# Antibody Fv substitutions against a viral terminase

The target is a terminase from a viral metagenome.

Target sequence: MATDSYTYGLSREEGQRLLVYRRALSAARTLLPHSPATHEVTAALSLALLDLLNLRDERRRDESRHQEEEHVEAMREEASRG

Starting Fv, numbered sequentially along each chain: VH: QVQLKESGPGLVAPSQSLSITCTVSGFSLTSYSVNWVRQPPGKGLEWLGMILGNGNTAYNSALKSRLSISKDNSKSQVFLKMNSLHTDDTARYYCARNQTFGLGYWGQGTTLTVSS VL: DIQMTQSPASLSASVGETVTITCRASGNINHFLAWYQQKQGKSPQLLVYYSDALEDGVPSRFSGSGSGTQYSLKINSLQPEDFGSYYCQHSLGLRLTFGGGTKLEIK

Predicted starting complex, target first:
């Protein structure tokens, strides 16, 4: 239960926000045919989905920066051998 | 890291206009909504409005006629303009970025005093 | 617009006590409710989102609950650093409204 986010390769924060998004989406499916606030629920879900995607993108940018740092270090080590 | 910082004039006369700038870093204004919130001295928080990543805006209905929110994505700046100021508009003004059904990141706020 | 009524407006409690702050919405907000803490002189900080999800770094003695129009924030085993003001806010749609706030003072 506590490891579900790690199983999907998500950070702890990403995992919790995904679970919250899934709860909100599940609730919205029962509300949409019956709720006068349907467009407002949809807007809130859209913003939350954008948050989750942006969190993932921030993690990917961090990973790319670390890879570039490792590449630069590897180039320095190669030059010193050379 | 995500950061937001407000800057404004500090002191403004009644009937004039307010312009406050929120400068952001660590995220793109095309990806996130930015909200404006104010707090009069000793009082609670009041949501003023927001600007979405796509540029659409939403406002507090009680203040809508006096508010305008805009942004410059390339400068990472969001602007709050308020017309026809009253002394009741004296407050600390915050900008805040949304994060999953809440305002997860806040600036430190800037104080506006409306006085003769 | 949905109005948020928060109670109590002021609360005194001793360290170690459990306190509950409530928020009532004028219409169903479907769990789209957040709680914030504001210490004197500081910006608000998000504590709880979607009625019961704890923001990262928030102590587990805080918990949110509720549904429909009635929501609560509970602070177990109150600590000296918990005093300050607390605000609820609905996050349904594109118009966001704060409750009036609760000032929590340590006895």
């Amino acid at each position: 239960m506590a490891t579900d986010s790690y199983t999907y390769g998500l950070s702890r924060e990403e995992g919790q926000r995904l679970l919250v998004y899934r709860r909100a989406l599940s609730a919205a499916r029962t509300l949409l045919p019956h709720s006068p606030a349907t467009h407002e629920v949809t807007a809130a879900l859209s913003l939350a989905l954008l948050d989750l995607l942006n969190l993932r993108d921030e993690r990917r940018r961090d990973e790319s920066r670390h890879q570039e740092e490792e590449h630069v270090e590897a180039m320095r080590e190669e030059a010193s051998r050379g | 890291q995500v950061q937001l910082k407000e800057s404004g004039p500090g002191l403004v006369a009644p009937s004039q206009s307010l312009s406050i700038t929120c400068t952001v870093s660590g995220f793109s204004l095309t990806s996130y909504s930015v909200n404006w919130v104010r707090q009069p001295p000793g009082k609670g928080l009041e949501w003023l409005g927001m600007i979405l990543g796509n540029g659409n805006t939403a406002y507090n209905s009680a203040l809508k006629s006096r508010l305008s929110i805009s942004k410059d994505n390339s400068k990472s700046q969001v602007f709050l303009k308020m017309n026809s100021l009253h002394t009741d508009d004296t407050a600390r003004y915050y900008c805040a970025r949304n994060q999953t059904f809440g305002l997860g990141y806040w600036g430190q706020g800037t104080t506006l005093t409306v006085s003769s | 617009d949905i109005q948020m009524t928060q109670s109590p407006a002021s609360l005194s409690a001793s360290v170690g006590e459990t306190v509950t702050i409530t928020c009532r919405a004028s219409g169903n907000i479907n769990h789209f409710l957040a709680w914030y803490q504001q210490k004197q002189g500081k910006s608000p900080q998000l504590l709880v989102y979607y009625s019961d999800a704890l923001e990262d770094g928030v102590p587990s003695r805080f918990s949110g609950s509720g549904s429909g129009t009635q929501y609560s924030l509970k602070i177990n085993s109150l600590q000296p650093e918990d005093f300050g003001s607390y605000y609820c806010q609905h996050s349904l749609g594109l118009r966001l409204t704060f409750g009036g706030g609760t000032k929590l003072e340590i006895k």

All structures are computed, and every outcome is judged from the modelled interface rather than measured.

## The VH loops and their VL neighbours

What does VH R97→N do in CDR-H3?

Prediction: It is harmful, so the parent, meaning the best design so far, remains the starting Fv. VH R97 only grazes target E58, yet the mutant cannot be placed reliably on the target. So faint a contact explains little, though arginine may support the loop from its base.

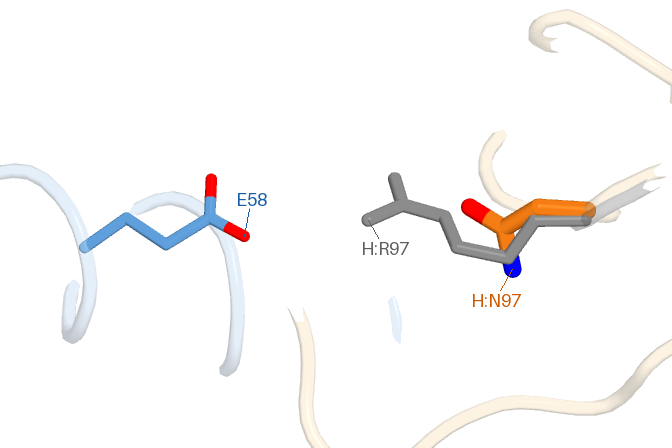
VH R97→N overlaid on the parent's pose near target E58, with the old side chain gray, the new one orange and target residues blue. Dashes in these pictures mark polar contacts in a single prediction; the text goes by what most predictions agree on, which may be fewer bonds.

How does the neighbouring VH N98→Y fare?

Prediction: This substitution is beneficial and joins the parent. Asparagine only just reaches target L47 and D51, whereas tyrosine rests against L47. An aromatic ring probably covers this hydrophobic side chain better than a small polar amide can.

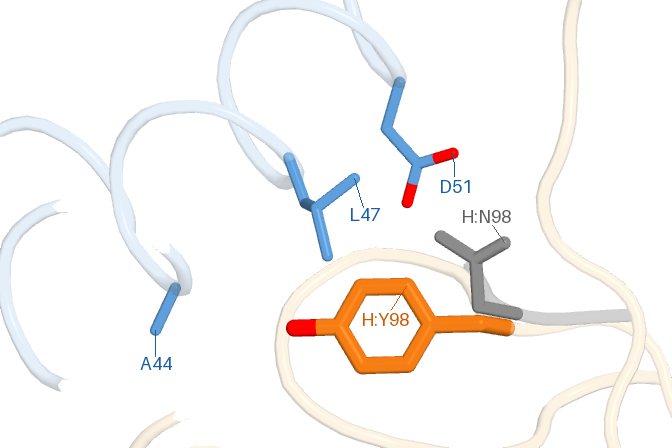
VH N98→Y with target A44, L47 and D51.

What follows from VH S31→R/S33→V in CDR-H1?

Prediction: The pair is helpful, and both are carried forward. VH R31 keeps serine's backbone hydrogen bond to target N54, adds another hydrogen bond there and forms a salt bridge with target D57, despite lying near the positive target R61. VH position 33 brushes target L47 before and after. The new polar contacts suggest that arginine matters more, but neither substitution is tested alone.

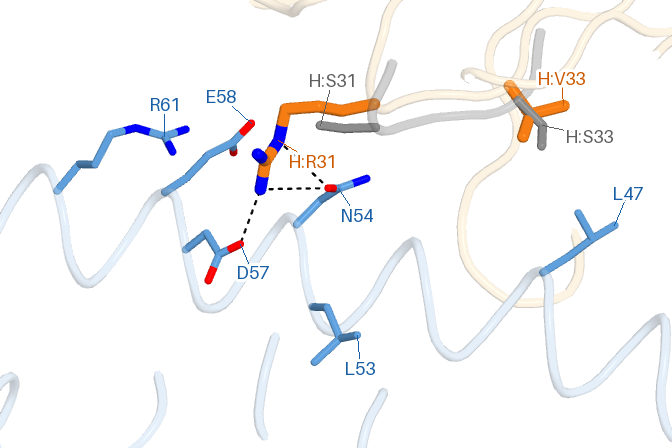
VH S31→R/S33→V with target L47, N54, D57 and R61.

What happens with VH Y98→W/T100→H/Y105→H and VL Y49→R?

Prediction: The combination is deleterious and is dropped. VH W98 still lies against target L47, and VH position 105 makes no lasting contact either way. VH H100 reaches more of the target but gives up threonine's hydrogen bonds to target D51. VL R49 loses tyrosine's hydrogen bond to target Q16 and its packing with R17 and V20, and puts a positive charge beside R17. VH F101 also loses target Y21 and L45. Repulsion and lost hydrogen bonds are plausible causes, though the effects cannot be separated.

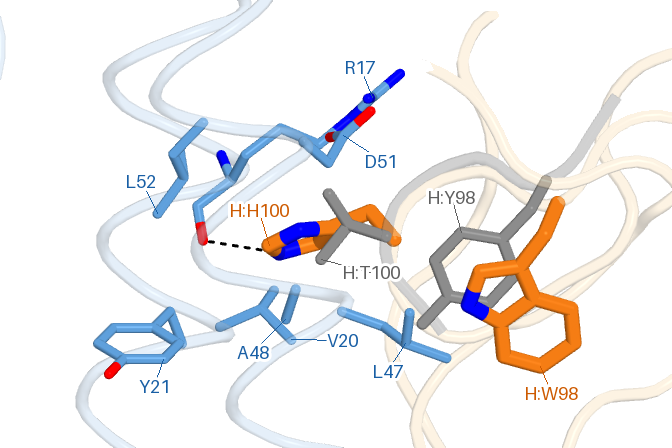
VH Y98→W/T100→H with target R17, V20, L47, A48, D51 and L52.

What is the effect of VH F101→E with VL N30→A?

Prediction: This mutant is severely harmful, and the parent stays. VH F101 sits among target V20, Y21, A24, L45 and A48, while VL N30 merely skims target L31, A37 and V41. No dependable complex emerges for the mutant. Putting a carboxylate into that hydrophobic patch is the likelier cause, although it is not isolated.

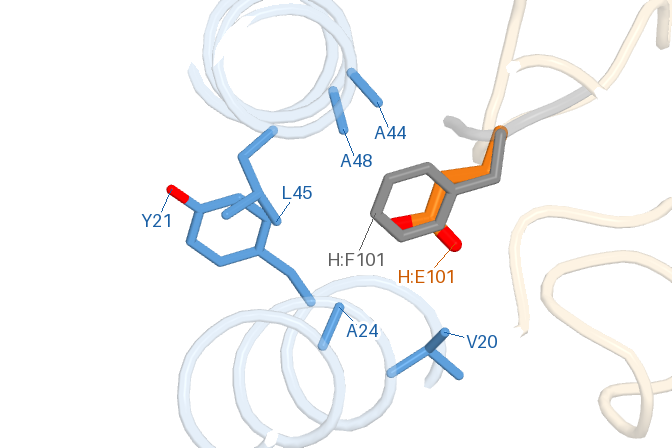
VH F101→E overlaid on the parent's pose among target V20, Y21, A24, L45 and A48.

And VH M50→D in CDR-H2?

Prediction: It is strongly deleterious and is discarded. Methionine has only marginal contact with target L47, but with aspartate the Fv's placement becomes uncertain. A charge may be poorly tolerated beside that leucine, or may disturb the packing beneath the antibody's loops.

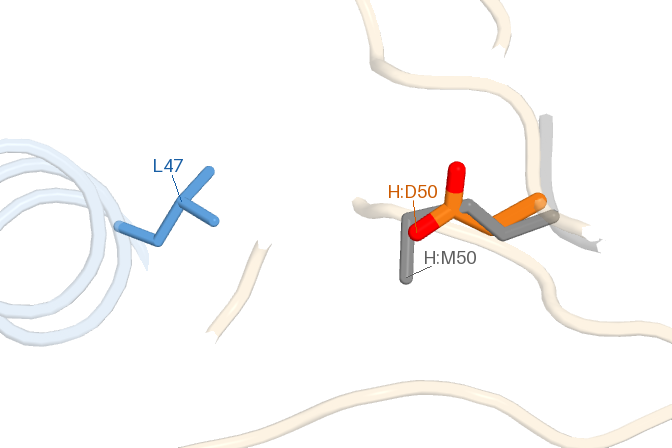
VH M50→D beside target L47.

## Around CDR-L2 and CDR-L3

How does VL D56→E/S91→P compare with the parent?

Prediction: The pair is harmful, so neither is kept. The salt bridge from VL D56 to target R12 fades to a glancing contact, and VL P91 loses serine's light touch on target A44. VH R31 and VL L92 gain some packing, but VH L52 loses target L47 and VH F101 loses target Y21 and L45. Proline may reshape CDR-L3 and shift its neighbours, though the lost salt bridge could also contribute.

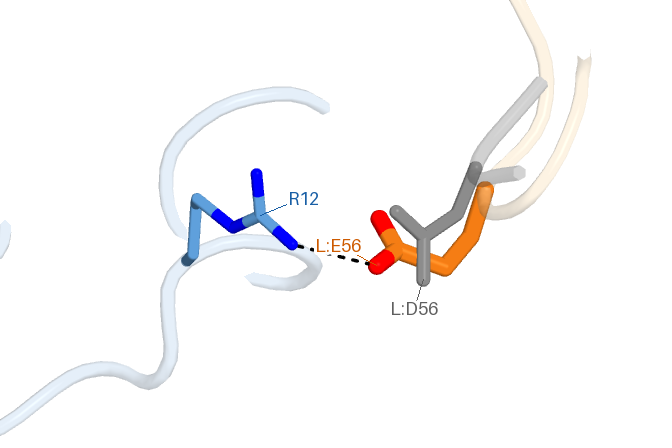
VL D56→E beside target R12.

What does shortening an acid, VL E55→D, do?

Prediction: The change is neutral, and the parent keeps glutamate. Aspartate preserves the salt bridge with target R17, while sitting near the like charge of target E13. Either length appears able to reach the arginine.

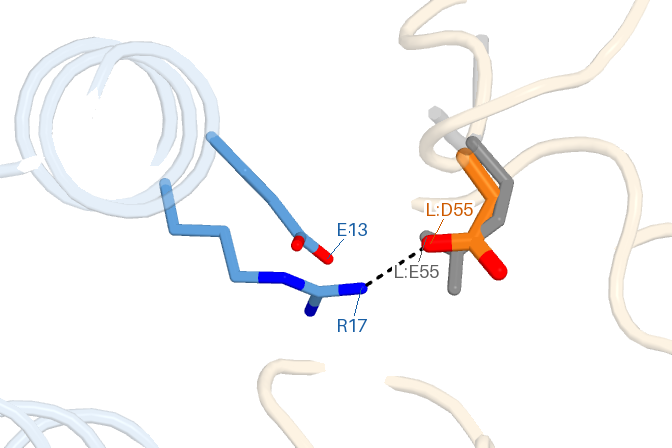
VL E55→D with target E13 and R17.

What comes of VH L52→F with VL Y49→H/Y50→S/L94→I?

Prediction: Together they are highly deleterious, and none is retained. In the parent, VH L52 and VL L94 both meet target L47, while the two VL tyrosines cover target R17, V20, R23 and A24. The mutant has no trustworthy pose to compare. Removing both tyrosines probably uncovers much of that helix, but any of the substitutions could contribute.

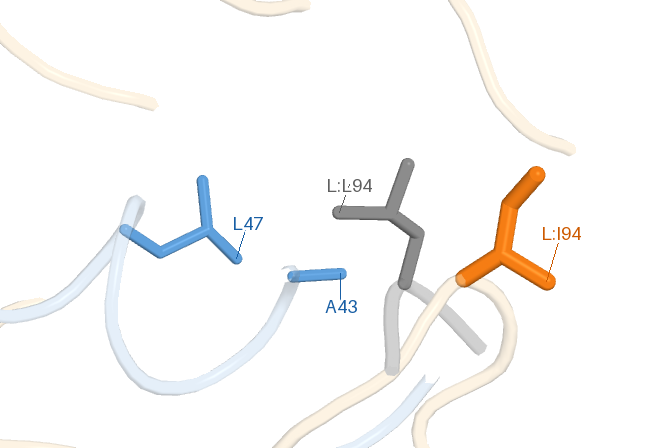
VL L94→I overlaid on the parent's pose near target A43 and L47.

## The flanks of the site and the base of CDR-H3

How does VH Y32→L turn out?

Prediction: It is harmless, though not adopted. Tyrosine lies against target N54 and hydrogen-bonds to target E58. Leucine loses that bond and nestles against target D51 and N54, while VH R31 loses its backbone hydrogen bond to N54. Either the new packing compensates or those bonds add little.

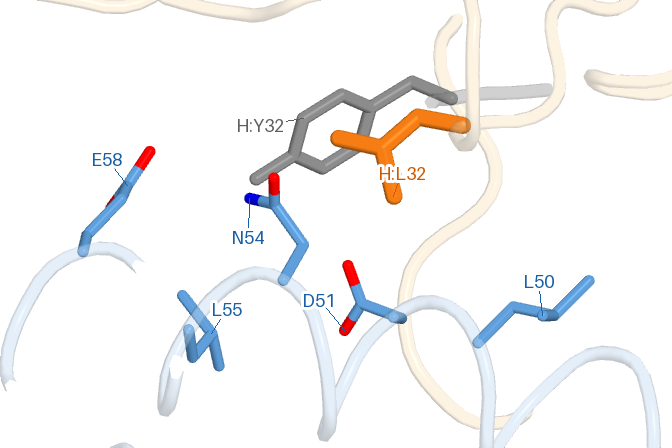
VH Y32→L with target D51, N54 and E58.

What about VL N30→Y in CDR-L1?

Prediction: Tyrosine is helpful here, and this mutant becomes the parent. Where asparagine hardly reaches the target, the ring settles against target A37 and V41. Nearby, VL F32 trades target A24 for L45. The larger side chain seems to cover a nonpolar surface that was left open.

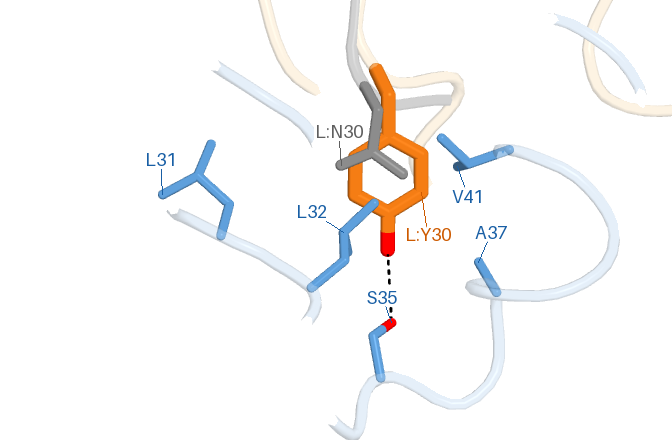
VL N30→Y with target L31, A37 and V41.

What does VL L92→H do in CDR-L3?

Prediction: The substitution is deleterious, so leucine stays. Leucine touches target E40 and V41, but histidine holds only E40. VH Y98 also loses target A48 and D51, and VL F32 loses target L45. The more polar ring probably suits valine less well and may unsettle the surrounding fit.

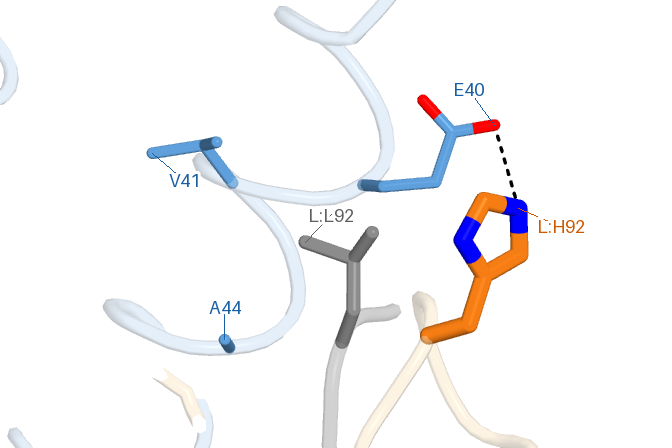
VL L92→H with target E40, V41 and A44.

What if the CDR-H1 arginine moves along, as in VH R31→Q/Y32→R?

Prediction: The result is neutral, leaving the parent unchanged. VH Q31 gives up the salt bridge with target D57, but hydrogen-bonds to target R61 where arginine faced a like charge. VH R32 forms salt bridges with target D51 and E58 and leans on target N54 and L55. Gains and losses may cancel, particularly since charged groups must shed water to pair up.

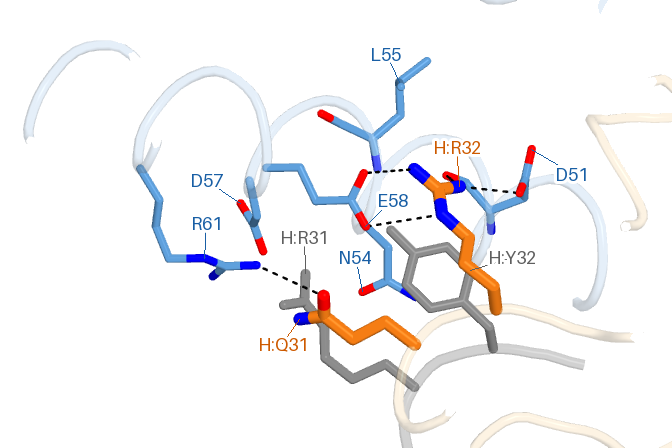
VH R31→Q/Y32→R with target D51, N54, D57, E58 and R61.

How does VH R97→P fare?

Prediction: It is very harmful and is set aside. Arginine's slight contact with target E58 hardly accounts for this. As with asparagine here, no reliable pose results, which suggests a structural role for VH R97. Proline's constrained backbone may distort the loop further.

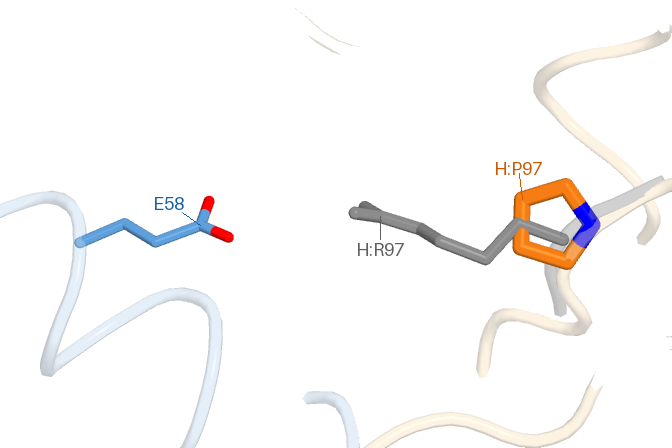
VH R97→P overlaid on the parent's pose near target E58.

## CDR-H2, CDR-L2 and the surrounding loops

What is the outcome of VH L52→Q with VL H31→N/S91→N/L96→W?

Prediction: The set is beneficial, and all four enter the parent. VH Q52 presses against target L47, which leucine only skims in the preceding parent. VL W96 also reaches L47, from a position that had no stable target contact. VL position 31 remains off the target, and VL position 91 still just grazes target A44. Fuller enclosure of L47 is a reasonable explanation, but no single substitution can be credited.

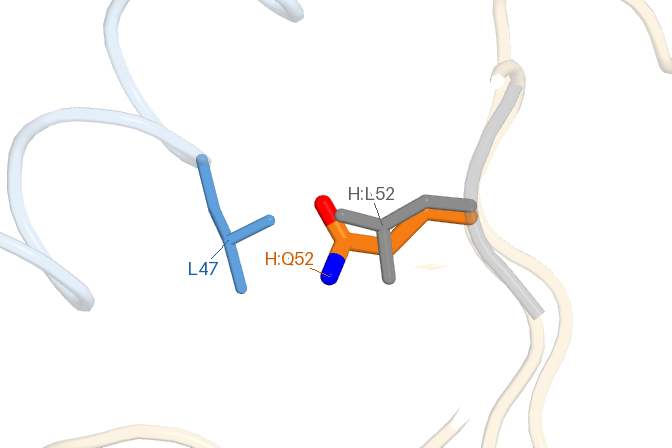
VH L52→Q beside target L47.

What does the framework substitution VL Y49→M do?

Prediction: It is harmless, and the parent retains tyrosine. Methionine loses the hydrogen bond to target Q16 and the packing with target R17 and V20. However, VH Q99 gains a hydrogen bond to R17 and VL A53 meets V20, while some VH packing is lost elsewhere. Neighbours appear able to stand in for this tyrosine.

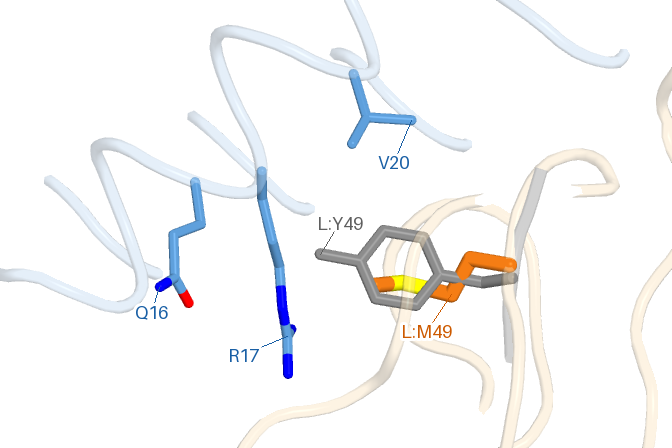
VL Y49→M with target Q16, R17 and V20.

How do VH Y32→F and VL D56→S behave together?

Prediction: They are neutral and are not carried forward. Phenylalanine cannot hydrogen-bond to target E58, but lies along target N54, L55 and E58. Serine replaces a like-charge encounter with target E13 by a hydrogen bond. These effects may offset each other, or both may be small.

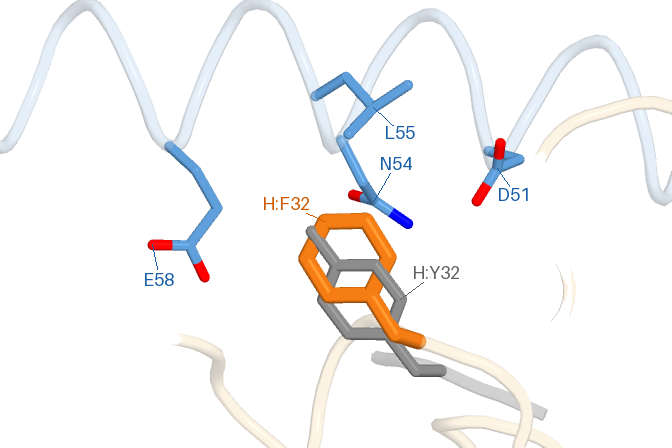
VH Y32→F with target N54, L55 and E58.

What results from VH A58→N with VL E55→N?

Prediction: This pair is harmless, and the parent stands. VH position 58 has no persistent target contact with either side chain. VL N55 turns the salt bridge with target R17 into a hydrogen bond and removes a negative charge near target E13, plausibly an even trade.

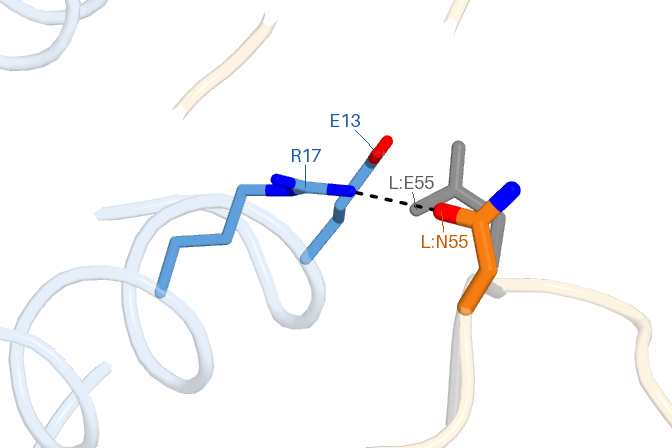
VL E55→N with target E13 and R17.

## The interface as a whole

Which design is best overall?

It carries VH S31→R/S33→V/L52→Q/N98→Y and VL N30→Y/H31→N/S91→N/L96→W. Its interface is modelled with confidence, and it is predicted to bind far better than the starting Fv.

Its sequence: VH: QVQLKESGPGLVAPSQSLSITCTVSGFSLTRYVVNWVRQPPGKGLEWLGMIQGNGNTAYNSALKSRLSISKDNSKSQVFLKMNSLHTDDTARYYCARYQTFGLGYWGQGTTLTVSS VL: DIQMTQSPASLSASVGETVTITCRASGNIYNFLAWYQQKQGKSPQLLVYYSDALEDGVPSRFSGSGSGTQYSLKINSLQPEDFGSYYCQHNLGLRWTFGGGTKLEIK

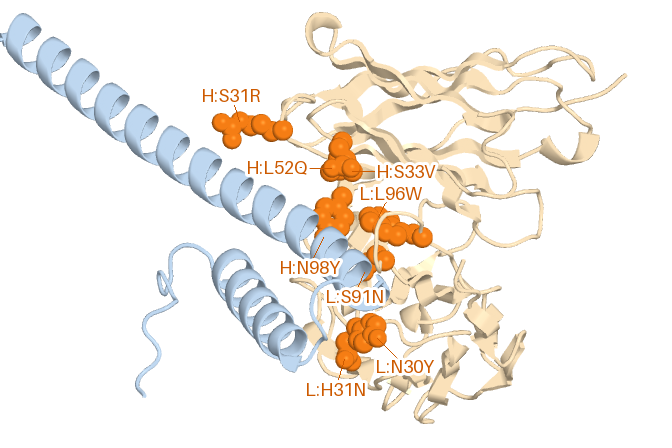
The final complex, with the target pale blue, the Fv pale orange and side chains that differ from the start as orange spheres.

What does this target want from a binder?

The predictions favor aromatic and hydrophobic cover for the target's nonpolar helical faces. VH F101 occupies the patch formed by target V20, Y21, A24, L45 and A48, with VL Y50 alongside. VH Y98, VH Q52, VL L94 and VL W96 surround target L47, while VL Y30, F32 and L92 gather around target V41.

At the edges, they favor complementary polar partners, such as VH R31 for target N54 and D57, VH T100 for target D51, and an acid or amide at VL position 55 for target R17. There is latitude here: VH position 32 accepts varied side chains, VL position 49 accepts methionine, and extra salt bridges need not improve predicted binding.

The predictions argue against replacing VH R97, putting aspartate at VH position 50, or putting histidine at VL position 92. Less certainly, because the evidence comes from combined substitutions, they also disfavor a charge at VH position 101, arginine beside target R17, proline at VL position 91, and losing VL Y49 and Y50 together.